The target is a DUF5615 domain-containing protein from a Phycisphaerales bacterium.

Target sequence: MKLLVDQNLPGRLVPALQEWFPGSLHVNEAGLGGARDIEVWNYALSGAFDIMSRDADMAMLAVRKVGDVCVVWVRLGNMPLRALLASIRDALEDVQRALHTRSLRVIEIRAPRA

Starting minibinder sequence: QEEEKREAMEEFFNIMFKKFVKEYKEENGSVSKEELKKLKKELKKDFADLKVVFSPDGPLYQFYADN

Predicted starting complex, target first:
Amino acid sequence: MKLLVDQNLPGRLVPALQEWFPGSLHVNEAGLGGARDIEVWNYALSGAFDIMSRDADMAMLAVRKVGDVCVVWVRLGNMPLRALLASIRDALEDVQRALHTRSLRVIEIRAPRA
Amino acid sequence: QEEEKREAMEEFFNIMFKKFVKEYKEENGSVSKEELKKLKKELKKDFADLKVVFSPDGPLYQFYADN
């Protein structure tokens, strides 16, 4: 399984994804810089990607549209880049396992509750 | 556990509903009370087959559709 990383996440995430999701790309690497959400979605569908994004609008597409694209929705709030990468990296094994075992529309990564 | 799943689904639905209404307003200029009811009904159809499964080892929430 490979992920298309949306504009609202840093490109440095792609190297971190390679261990669990080889073949992942950032939208900039796919020539989708500045693309609308539906264009990113259609690229993912045709290229057999799932999508990683911070944007609720992308998660909404996964709920409403018919297609075999899951959205990994990052809800970690504001944090330094290193902390963001570490938090996402810590979730990747669980995300990969979930994607392999179930038909999913949305996977949410969120901060632990107090 | 079932209460936590219900609360998670309600939160997810409310976030999407707010976005759905915002999108409608941007396209149409405004939204009436009757239009809000229709939008909510449409979104409920989209959510009808979604389930929440908690991550077994962590604080992650997962939202699934049955096949």

All structures and binding outcomes here were computed by a prediction model, and none was measured experimentally.

## Design 1

Y64→D replaced a tyrosine in the binder's second strand that hydrogen-bonded to target R102 and lay against R102 and L104. The replacement was predicted to be highly detrimental to binding. No reliable complex emerged, perhaps because a short, charged aspartate cannot cover the surface that the ring did.

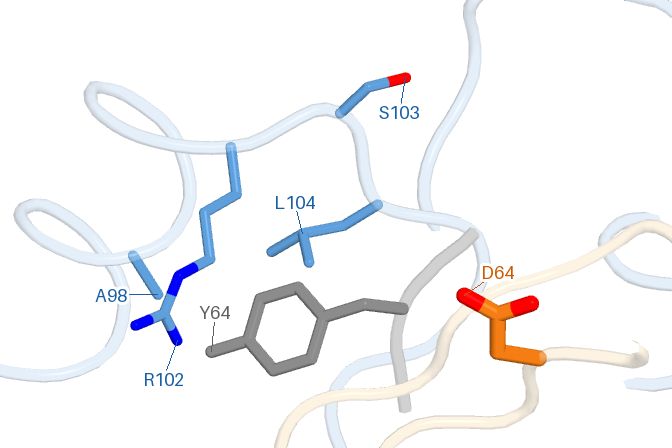
Y64→D overlaid on the earlier pose near target R102 and L104, with the old side chain gray, the new one orange and target residues blue. Throughout, dashed lines are the polar contacts of just the one model drawn; a bond that most other predictions lack is treated as absent in the text.

## Design 2

L60→P/Y61→R/A65→S altered the same strand. Binder L60 had rested on target I109, Y61 had paired backbones with E108 and leaned on R110, and A65 had grazed S103 and R105. The model made this variant a far looser partner and could not place it confidently. Proline may have distorted the strand, although its effect was not isolated.

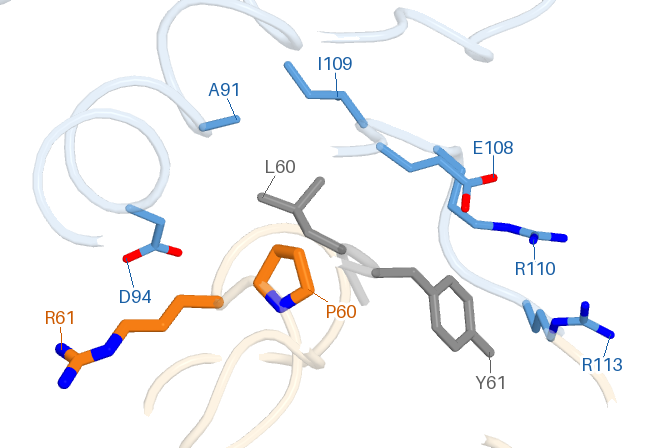
L60→P and Y61→R overlaid on the earlier pose near target E108, I109 and R110.

## Design 3

K19→R/F20→W/V53→L changed two residues in the binder's first helix and one in its first strand. These had touched target A56 and D57, M60 and R64, and marginally R102, respectively. Modelling suggested poorer binding. Binder R19 formed a salt bridge with target D57 and L53 brushed L104, but W20 lost M60, a loss of nonpolar contact that may have outweighed the new charge pair.

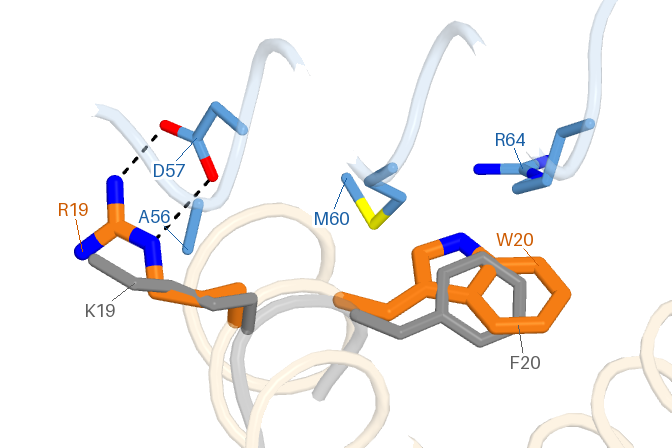
K19→R and F20→W beside target A56, D57, M60 and R64.

## Design 4

Y61→R/A65→S replaced the binder tyrosine beside target E108 and R110 and the alanine near R105. Relative to the current lead, still the starting sequence, the pair seemed to disfavor complex formation in the model. Binder R61 kept the backbone pairing and added a salt bridge to target E108, but approached the positive R110 and R113. Binder S65 hydrogen-bonded to target R105, while L50 lost V63. These mixed changes identified no single cause.

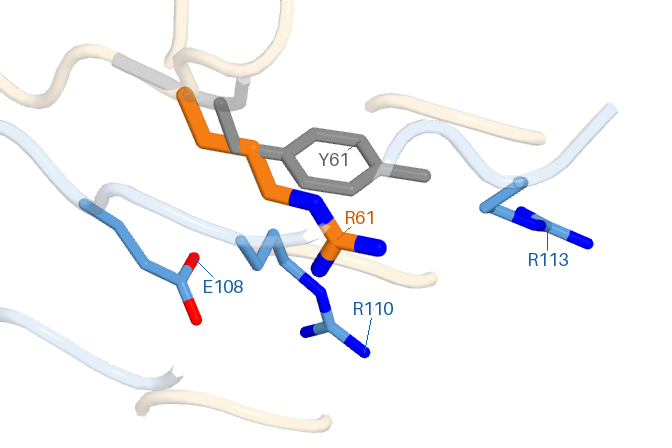
Y61→R among target E108, R110 and R113.

## Design 5

D49→T/Y61→E changed a binder loop residue with no lasting target contact and the tyrosine paired with target E108. Predicted affinity came out far behind the current lead, and the binding mode was uncertain. Repulsion between binder E61 and target E108 was one possible contributor.

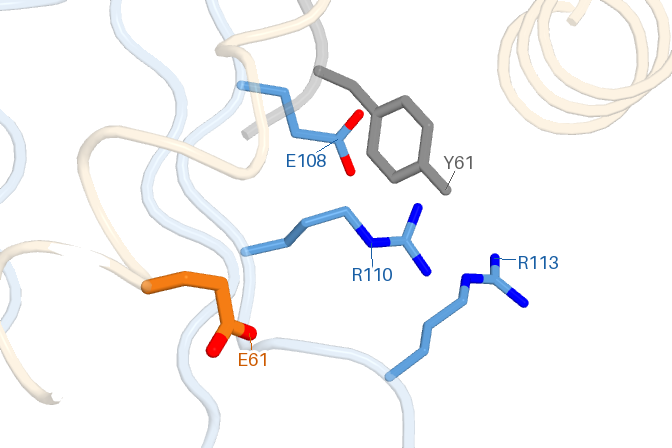
Y61→E overlaid on the earlier pose near target E108, R110 and R113.

## Design 6

E11→N/I15→L/Y64→F replaced binder residues that had, in turn, formed salt bridges with target R75 and R110, contacted W73, and hydrogen-bonded to R102. The combination was predicted to be detrimental to binding. Binder L15 still met target W73, but N11 held no steady contact, F64 only skimmed S103 through R105, and M16 lost A59. Removing the charge or the hydroxyl could each have contributed.

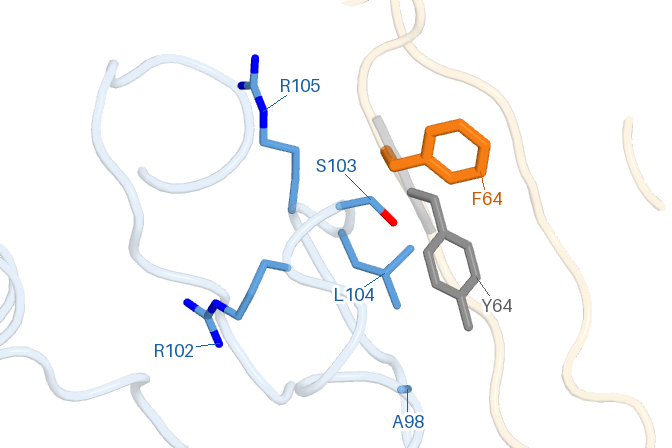
Y64→F beside target R102, S103, L104 and R105.

## Design 7

M16→W/D49→E/F63→Y involved the binder methionine nestled among target A56, A59, M60 and W73, the unengaged loop aspartate, and the phenylalanine paired with target V106. The variant was modelled as a much looser partner, with no dependable docking. Added bulk at binder position 16 or 63 may have crowded the interface.

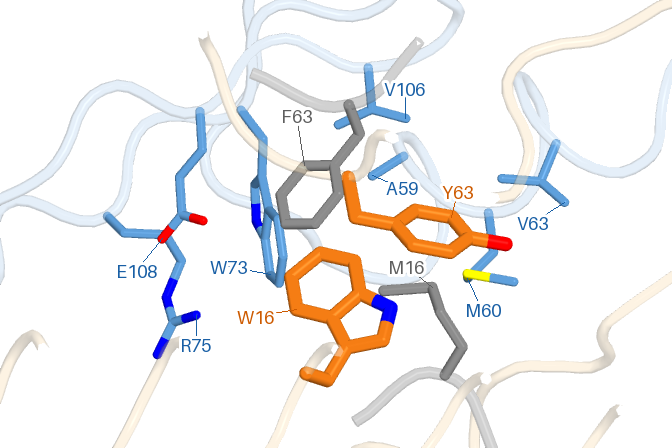
M16→W and F63→Y near target M60, V63, W73 and V106.

## Design 8

F12→E/L60→A/Y61→F removed the binder's first-helix ring from target V63, W73 and V106, and changed the strand residues touching I109, E108 and R110. The calculation suggested far poorer binding and gave no trustworthy arrangement. A charge facing a hydrophobic patch and a shortened side chain at binder position 60 were both plausible causes.

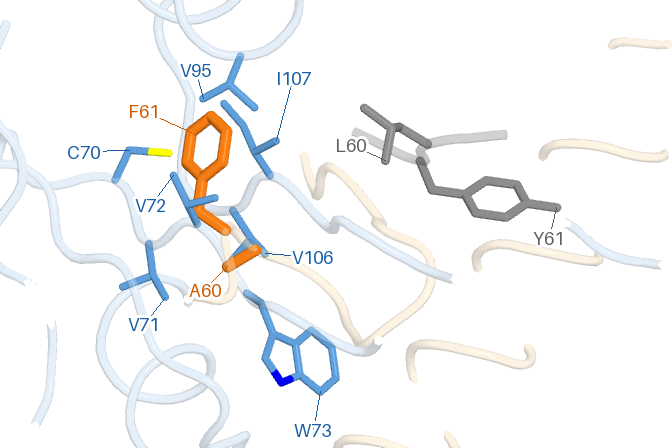
L60→A and Y61→F overlaid on the earlier pose, with target W73, V95, V106 and I107.

## Design 9

E23→Q neutralized a residue in the binder's first helix that had only grazed target M60. The replacement was predicted to favor complex formation, and this design became the current lead. Binder Q23 remained peripheral, while E42 in the second helix gained a salt bridge with target R64. Removing a negative charge near target D57 may have helped, but the local contacts did not explain the gain.

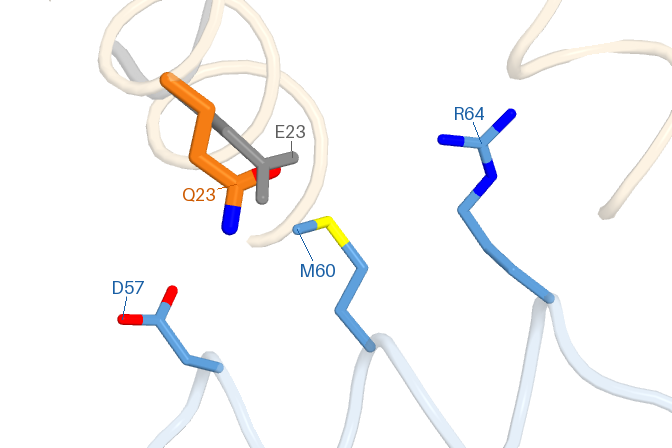
E23→Q near target D57, M60 and R64.

## Design 10

V53→L lengthened a residue in the binder's first strand that lay just within reach of target R102. Computed affinity came out about even with the current lead, and the replacement was not kept. The leucine was equally marginal, consistent with a tolerant position, although binder Y64 stopped resting on target R102.

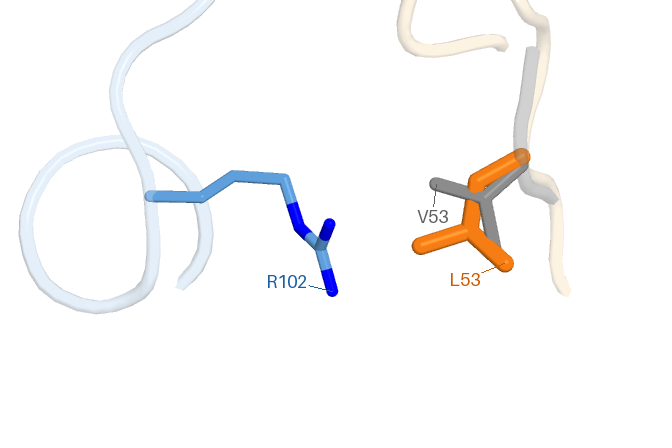
V53→L near target R102.

## Design 11

L50→V/D57→P changed a binder strand residue lying against target R105 and a loop residue lightly touching D94. The pair was predicted to be strongly detrimental. Binder V50 retained target R105, but P57 made no steady contact and the pose shifted. Binder E42 and D46 lost interactions with target R64, and P59 lost its backbone bond to R110. A stiffer loop or a shorter strand side chain might have caused the displacement.

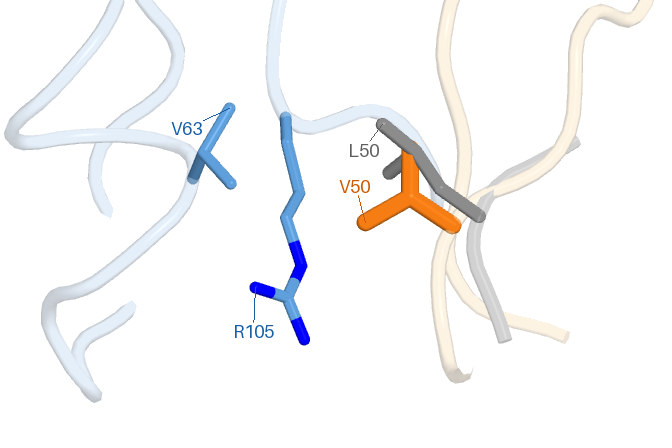
L50→V near target V63 and R105.

## Design 12

V53→L/Y61→R combined two earlier replacements. Binder V53 had grazed target R102, while Y61 paired with E108, lay against R110 and, in the current lead, hydrogen-bonded to R113. The model found the variant a tighter partner, and it became the current lead.

Binder L53 stayed marginal and F63 lost contact with target E108. Binder R61 preserved the backbone pairing and formed a salt bridge with target E108, despite the nearby R75 and R110. Since V53→L alone had been neutral, the arginine probably supplied the gain. It had accompanied a loss in design 4, so its value appeared to depend on the surrounding sequence.

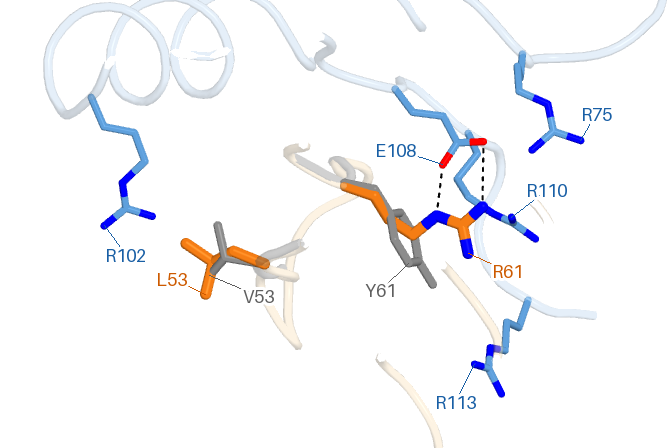
Y61→R and V53→L with target R75, R102, E108, R110 and R113.

## Design 13

F20→L/Q62→Y replaced the binder ring against target M60 and R64 and the second-strand glutamine against A98 and L104. Modelling suggested much poorer binding. Binder Y62 additionally reached target I107, but L20 only brushed its former partners and E42 lost its salt bridge to R64. The bulky tyrosine may have altered how the helices sat, though the replacements were not tested separately.

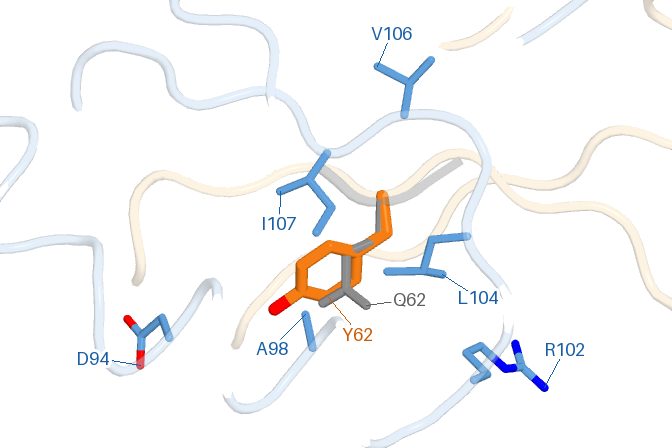
Q62→Y among target A98, L104 and I107.

## Design 14

F63→L changed the binder residue whose backbone paired with target R105 and V106 and whose ring covered V106. Relative to the current lead, it was predicted to disfavor complex formation strongly. The leucine only skimmed target L104 and V106, the backbone bonds disappeared, and binder Q62 lost target A98. The ring therefore seemed to help hold the strands together.

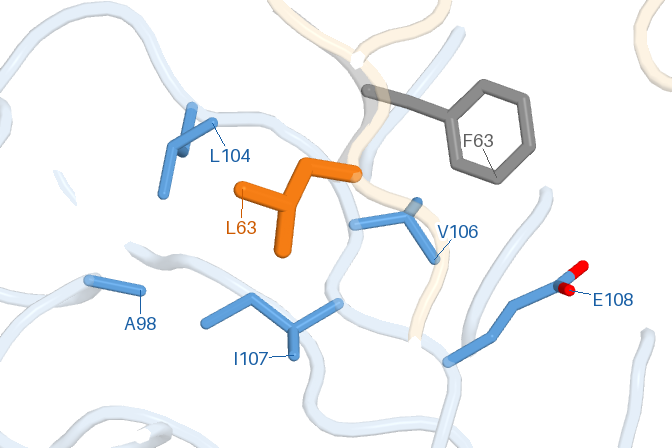
F63→L beside target L104, V106 and E108.

## Design 15

E11→D/D46→L altered two acidic residues in the binder's helices, the first salt-bridged to target R75 and R110 and the second to R64. Predicted affinity fell far behind the current lead. Binder D11 kept only target R75 and sat near the like-charged E108. Binder L46 contacted target V63 and R64, but E42 lost R64 and Q62 lost L104. A new salt bridge from binder K19 to target D57 apparently could not offset the weakened charge pairing.

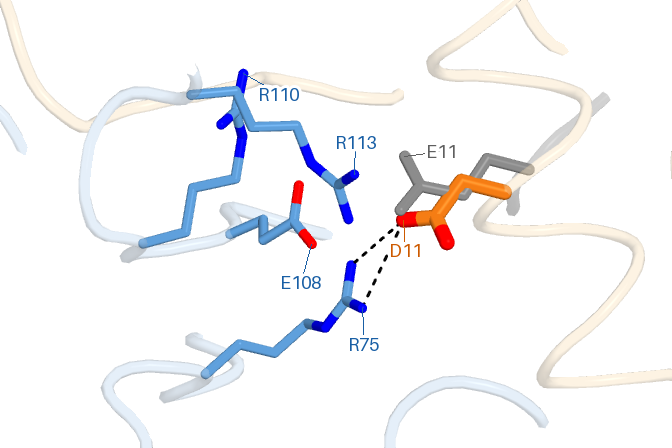
E11→D near target R75, E108 and R110.

## Design 16

F12→I/R61→A/N67→K replaced the binder ring on target V63, W73 and V106, the arginine bridging to E108, and a terminal residue that no longer made steady contact. The set was predicted to be severely detrimental, and no credible complex formed. Reduced hydrophobic coverage and the missing salt bridge may both have mattered.

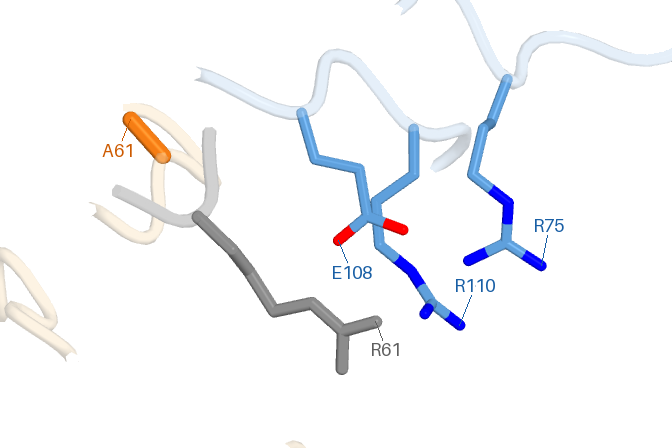
R61→A overlaid on the earlier pose near target R75, E108 and R110.

## Design 17

F20→L/L60→I/A65→D changed binder residues that had contacted, in turn, target M60 and R64, the pocket of D94, V95, I107 and I109, and marginally R105. The variant was modelled as a tighter partner and became the current lead.

Binder L20 and I60 kept those contacts, and D65 formed a salt bridge with target R105. Binder S55 and P56 gained backbone hydrogen bonds to target R110 and P59 reached A91, while E11 lost R110. The new charge pair and isoleucine's preference for strands were plausible contributors, but neither was isolated. Leucine at binder position 20, also present in design 13, was evidently compatible with a predicted gain.

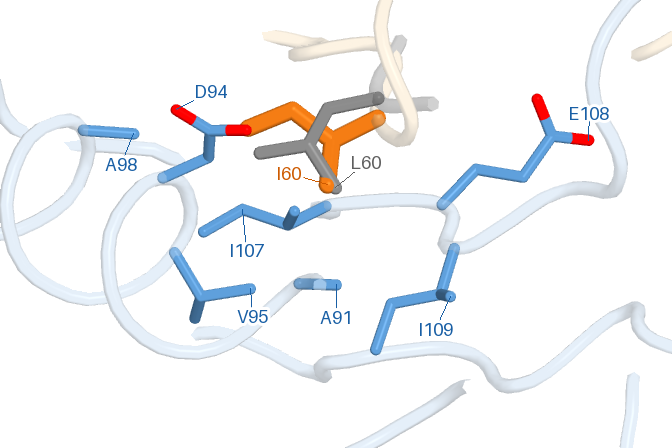
L60→I among target D94, V95, I107 and I109.

## Final design and target preferences

Design 17 was the best overall, carrying F20→L/E23→Q/V53→L/L60→I/Y61→R/A65→D. Its interface was confidently modelled, and its predicted binding was far better than that of the starting sequence.

Final sequence: QEEEKREAMEEFFNIMFKKLVKQYKEENGSVSKEELKKLKKELKKDFADLKVLFSPDGPIRQFYDDN

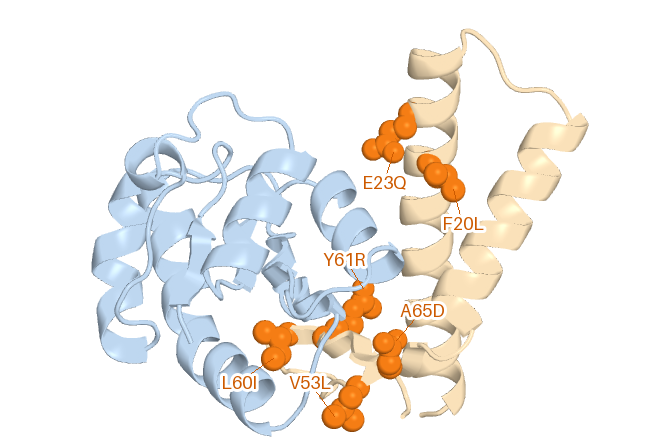
The final complex, with the target pale blue, the binder pale orange and side chains differing from the start as orange spheres.

The predictions favored a binder strand paired with target R105 through E108. Along it, they favored a branched hydrophobic residue at position 60, arginine at 61 facing target E108, phenylalanine at 63 and tyrosine at 64. Glutamine at 62 and aspartate at 65, opposite target R105, completed the best strand. In the first helix, nonpolar F12, I15, M16 and L20 covered the target surface around M60, V63 and W73, with neutral glutamine preferred to glutamate at 23. Acidic binder residues E11, E42 and D46 complemented target R75 and R64.

The clearest changes to avoid were leucine at binder position 63 and aspartate at 64, each predicted to be very costly alone. With less certainty, because they were tested only in combinations, the predictions also disfavored proline at 57 or 60, glutamate at 61, bulkier rings at 16, 20 or 62, and replacing E11, F12 or D46.